The target was an HPt domain-containing protein from Aspergillus, a member of a family that relays phosphoryl groups between signalling proteins. The site in question was a largely helical stretch of its surface, and the binder was a nanobody.

The target's sequence: MAEETFEKKLRKLPSDAVDLETFYEIVYMDDDDSHAYSAEIVYGFFSQAEESFKEIDEALKQKELGVIVKTAKFLEGSSQTLGLSKVTDGLLKIQDDCNKQIEDGNEELDSFLERIMKALKSVKADYSVVKGAFKEVYDIEDDEEDDEDN

The starting nanobody: QVQLQESGGGLVQAGSSLRLACAATGSKFRYMSLGWYRQAPGKQRGMVAIISVIGKTEYADSVKGRFTISRDNAKNTVYLQMNSLKPEDTATYYCHAARPYLAGGYVVEDDYWGQGTQVTVSS

Every structure and binding outcome here was computed, and none was measured. Residues are numbered sequentially along each chain, with no antibody numbering scheme. Each mutant was made from the best design so far and compared with it, beginning with a nanobody that had no reliable modelled position on the target.

The first mutant changed Ile54 to Gln in CDR2, and predicted affinity went down. A branched, greasy side chain had become a flexible, polar one. Neither version settled convincingly on the target, so no contact could explain the drop, and Ile54 stayed.

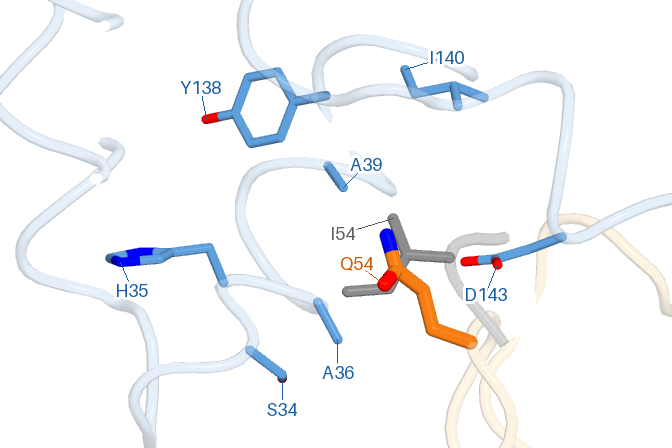
Ile54 to Gln near the target's Ser34, Ala36 and Ala39, with the old side chain in gray, the new one in orange and target residues in blue. Here and below, any dashes link polar atoms that lie close in one sampled model; the text goes by what most predictions agree on, which may be fewer bonds.

Per the model, Ser52 to Pro in CDR2, together with Leu102 to Ser in CDR3, probably left recognition of the target about the same. One mutation stiffened the backbone and the other removed hydrophobic bulk. The placement remained uncertain, so the tie said little about either position, and neither mutation was kept.

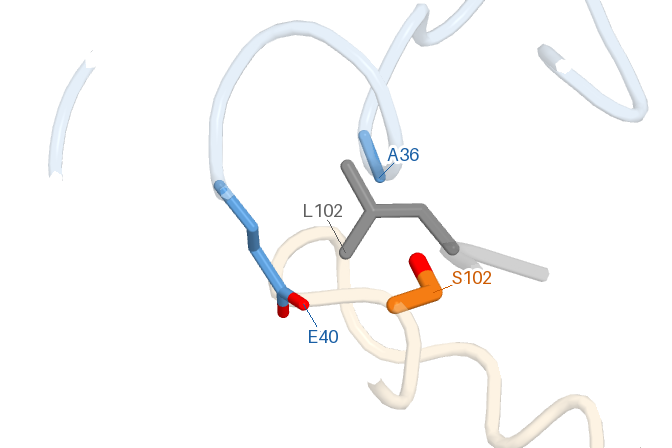
Leu102 to Ser, with the old binder laid onto the new pose, beside the target's Ala36 and Glu40.

With Tyr31 changed to Thr in CDR1, the nanobody's computed affinity decreased. Threonine keeps a hydroxyl but has neither the reach nor the broad face of an aromatic ring. With no dependable pose, there was no telling which feature mattered. Tyr31 remained.

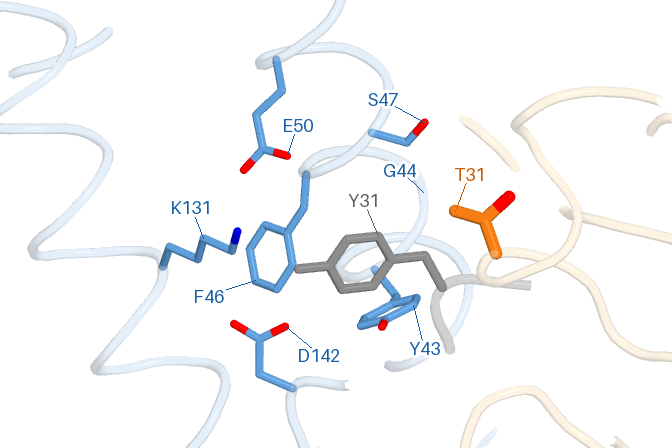
Tyr31 to Thr, shown with the target's Tyr43, Phe46, Ser47, Glu50 and Lys131.

Predicted affinity fell for the mutant combining Ile54 to Thr in CDR2 with Leu102 to Phe in CDR3. The first side chain became smaller and more polar, the second larger and flatter. The pose was still unresolved, neither mutation could be singled out, and both were dropped.

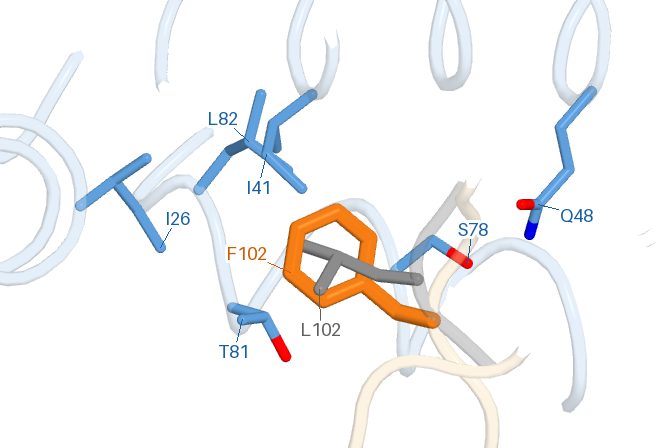
Leu102 to Phe among the target's Ile41, Ser78, Thr81 and Leu82.

Leu102 to His, on its own, probably impaired recognition of the target, according to the model. A polar ring was apparently a poor substitute for this CDR3 leucine, though there were no trustworthy contacts to show why. The starting nanobody was still the best design so far.

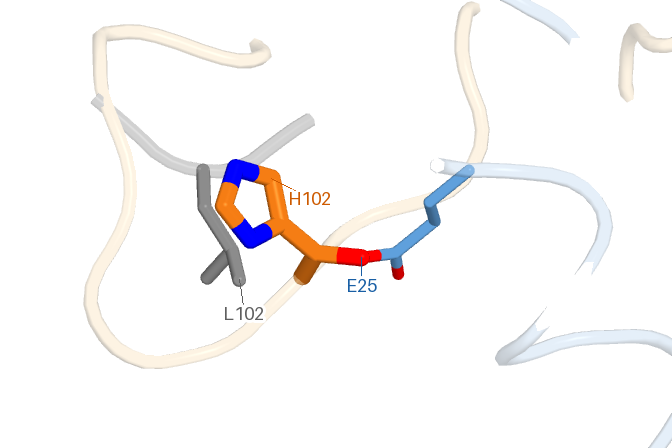
Leu102 to His, with the old binder laid onto the new pose, near the target's Glu25.

When Tyr101 was changed to Leu in CDR3, modelled affinity increased. The nanobody now took up a well-defined position, with Leu101 resting against the target's Gly44 and Gln48. Glycine has no side chain, so it lets a neighbour come close to the helix, and leucine may have fitted there more easily than a long, rigid tyrosine. This became the best design so far.

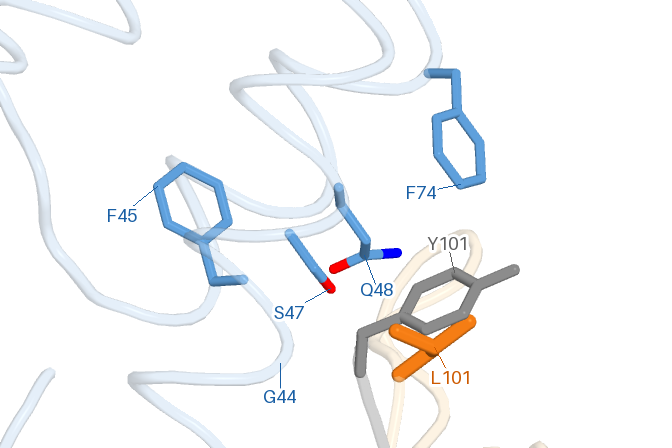
Tyr101 to Leu beside the target's Gly44 and Gln48.

Predicted affinity dropped sharply for the mutant carrying Tyr31 to Lys in CDR1 and Leu101 to Met in CDR3. The binder's Tyr31 had lain against the target's Tyr43, Phe46, Ser47 and Glu50, hydrogen bonding to Glu50 and Lys131, while Leu101 had touched Gly44 and Gln48. Now the pose became uncertain again. Losing the ring and putting a positive charge near the target's Lys131 was a plausible cause, but the methionine could have contributed. Both mutations were discarded.

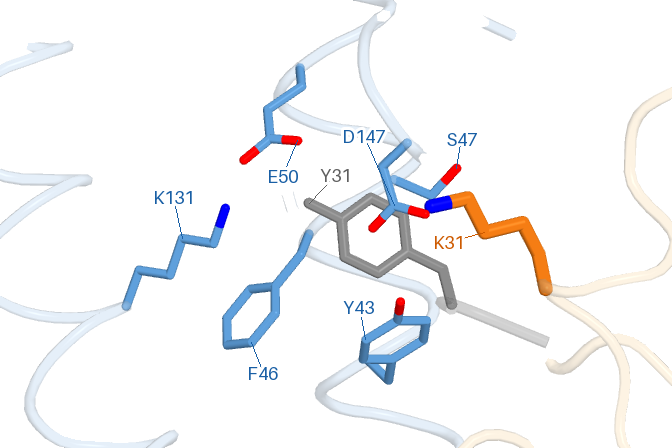
Tyr31 to Lys, shown with the target's Tyr43, Phe46, Ser47, Glu50 and Lys131.

In the model, Pro100 to Val in CDR3 probably enhanced recognition of the target. Both side chains sat against the target's Glu40 and Ile41, so the contacts did not explain the gain. Releasing proline's constraint on the backbone may have let the loop settle better. Val100 was carried forward.

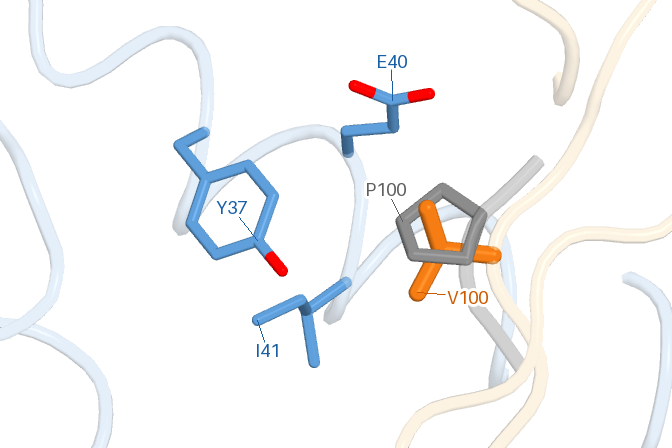
Pro100 to Val next to the target's Tyr37, Glu40 and Ile41.

After Glu109 was changed to Phe in CDR3, computed affinity decreased steeply. The binder's glutamate had been close to the target's Glu40, a pairing of like charges that should be unfavorable. Yet with phenylalanine in its place, the nanobody no longer had a dependable pose. The contacts offered no explanation, and Glu109 stayed.

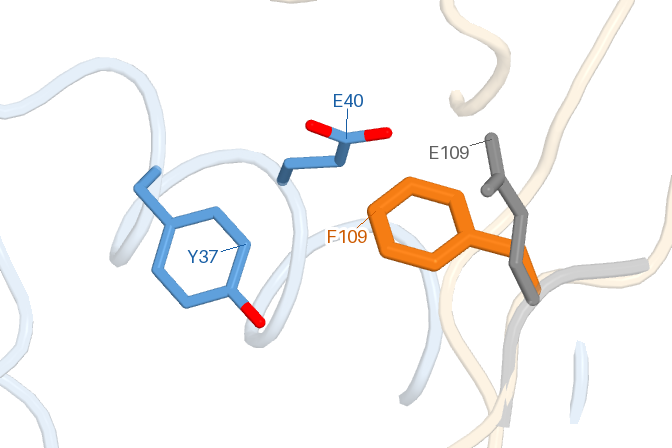
Glu109 to Phe, with the mutant laid onto the earlier design's pose, near the target's Tyr37 and Glu40.

Predicted affinity went far down for the Val53 to His mutant in CDR2. Valine had nestled against the target's Ala39 and Glu40, and with histidine the model could not place the nanobody reliably. A larger, polar ring probably did not fit so close to the helix. Val53 was retained.

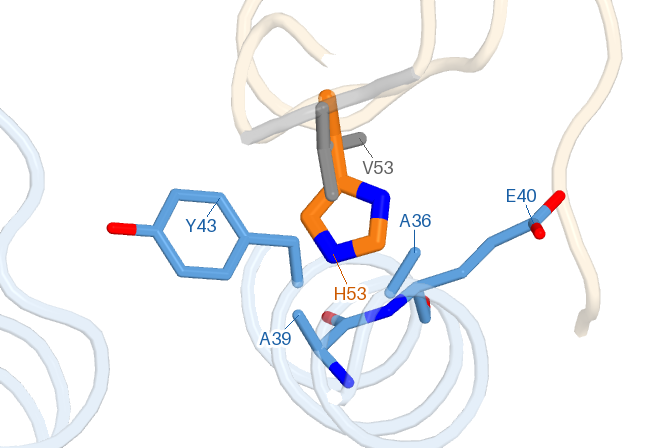
Val53 to His, with the mutant laid onto the earlier design's pose, beside the target's Ala39, Glu40 and Tyr43.

Per the model, Leu102 to Asn in CDR3 probably impaired recognition severely. Leucine had tucked in among the target's Ile41, Ser78, Thr81 and Leu82, while its backbone hydrogen bonded to Gln48 and Ser78. Asparagine kept the backbone bond to Ser78 and added a hydrogen bond to Thr81, but the packing and the Gln48 bond disappeared and the pose shifted. The two side chains are similar in size, which suggested that this partly greasy patch needed leucine's hydrocarbon surface. Leu102 stayed.

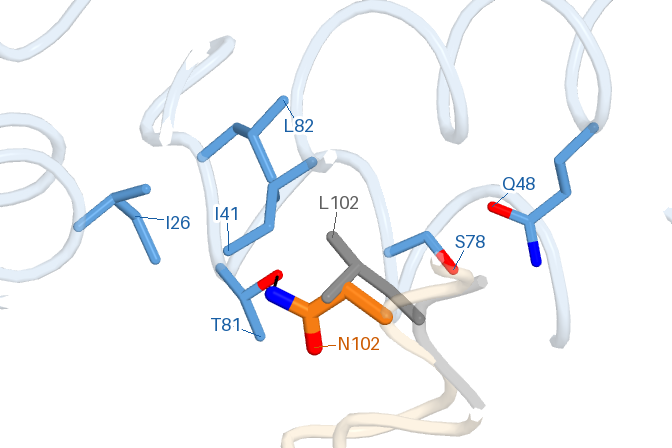
Leu102 to Asn among the target's Ile41, Gln48, Ser78, Thr81 and Leu82.

With Val100 to Ala and Ala103 to Ile, both in CDR3, the nanobody's expected affinity increased. Ala100 still met the target's Glu40 and Ile41. Ile103 leaned against the target's Phe74, which alanine had only grazed, and the binder's Val107 gained contact with the target's Ile41. Covering more hydrophobic surface was a likely benefit, although the two mutations could not be credited separately. Both joined the best design so far.

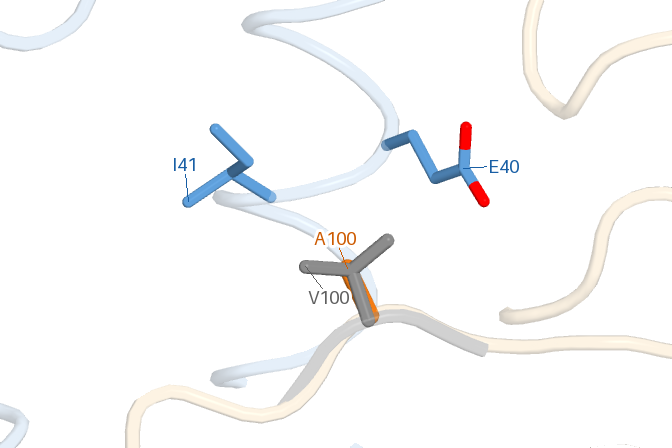
Val100 to Ala beside the target's Glu40 and Ile41.

Predicted affinity rose for the mutant pairing Ala98 to Arg with Glu109 to Phe in CDR3. Ala98 had hardly reached the target's Glu40, whereas arginine formed a salt bridge with it. Glu109 by now had no consistent partner, and phenylalanine lay against the target's Tyr37 and Glu40. The binder's Ser33 gained a hydrogen bond to Glu40, Val53 made contact with that same residue, and Leu102 traded the target's Thr81 for Phe45.

Both mutations were kept, even though Glu109 to Phe had fared very badly alone. Arg98 may have made the ring acceptable by satisfying the nearby negative charge, but the binder's positions 100 and 103 had also changed in the meantime.

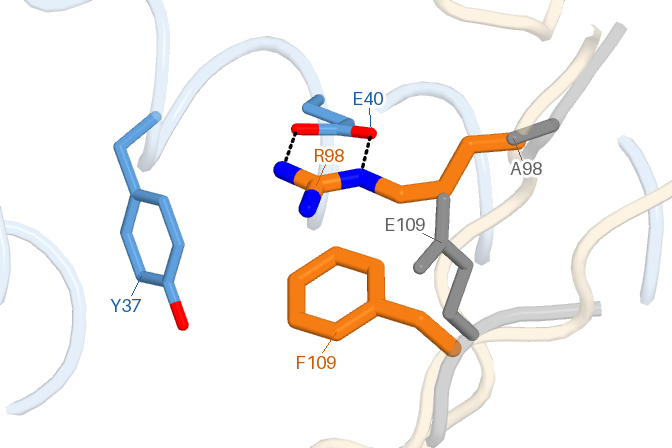
Ala98 to Arg and Glu109 to Phe, shown with the target's Tyr37 and Glu40.

Tyr31 to Gln in CDR1, combined with Leu102 to Asn in CDR3, probably did heavy damage to recognition, the model indicated. Gln31 still touched the target's Tyr43 and Ser47 but lost Phe46 and the hydrogen bonds to Glu50 and Lys131. Asn102 kept the backbone bonds to the target's Gln48 and Ser78 and lay against Ser78 and Thr81, but gave up Ile41, Phe45 and Leu82.

The binder's Ala100, Val107 and Phe109 also came away from the target's Ile41, Met29 and Tyr37, respectively. The blame could not be divided, but the result was consistent with both positions needing their nonpolar surface. Neither mutation was kept.

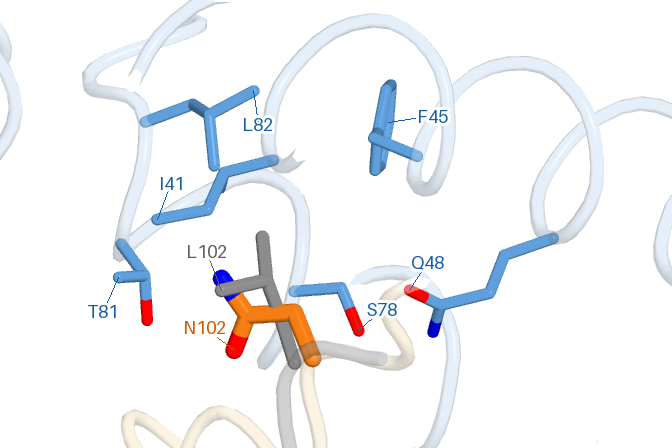
Leu102 to Asn, shown with the target's Ile41, Phe45, Gln48, Ser78, Thr81 and Leu82.

When Arg30 was changed to Glu in CDR1, computed affinity increased. Arginine had hydrogen bonded to the backbone of Glu145 in the target's acidic tail. Glutamate instead formed a salt bridge with the target's Lys135, and the binder's Leu102 regained contact with Thr81. A charged partner on a helix may have offered a steadier hold than a tail that is probably flexible. Glu30 was kept.

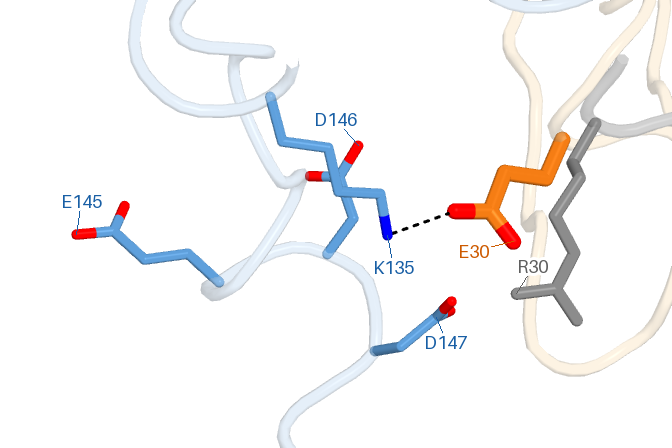
Arg30 to Glu near the target's Lys135 and Glu145.

That mutant was the best design overall, with a confidently modelled interface and far better predicted binding than the start. It carried Arg30 to Glu, Ala98 to Arg, Pro100 to Ala, Tyr101 to Leu, Ala103 to Ile and Glu109 to Phe.

Its sequence: QVQLQESGGGLVQAGSSLRLACAATGSKFEYMSLGWYRQAPGKQRGMVAIISVIGKTEYADSVKGRFTISRDNAKNTVYLQMNSLKPEDTATYYCHARRALLIGGYVVFDDYWGQGTQVTVSS

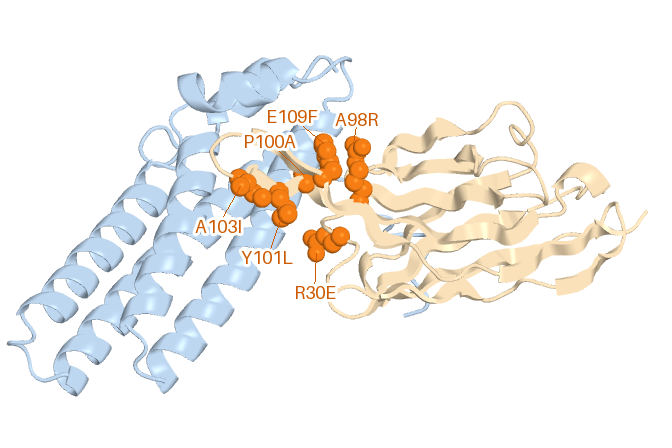
The whole final complex, with the target in pale blue, the binder in pale orange and side chains that differ from the start as orange spheres.

For this target, the predictions favored a hydrophobic CDR3. The binder's Leu102 sat among the target's Ile41, Phe45, Thr81 and Leu82, with backbone bonds to Gln48 and Ser78. Around it, the binder's Leu101 met Gln48, Ile103 met Phe74, Val107 met Met29 and Ile41, and a small residue at 100 lay against Glu40 and Ile41. In CDR1, the preference was for Tyr31, with its ring against the target's Tyr43 and Phe46 and hydrogen bonds to Glu50 and Lys131. In CDR2, it was for compact, nonpolar Val53 and Ile54, near the target's Ala39 and Ala36.

The favored design surrounded this core with complementary charges: the binder's Lys28, Glu30, Arg98 and Arg99 paired with the target's Glu50, Lys135, Glu40 and Glu51, respectively, although Lys28 and Arg99 were never varied. The predictions argued against asparagine or histidine at the binder's position 102, losing the ring at 31, histidine at 53 and glutamine at 54. They favored Phe109, against the target's Tyr37, only alongside Arg98 in the reshaped CDR3.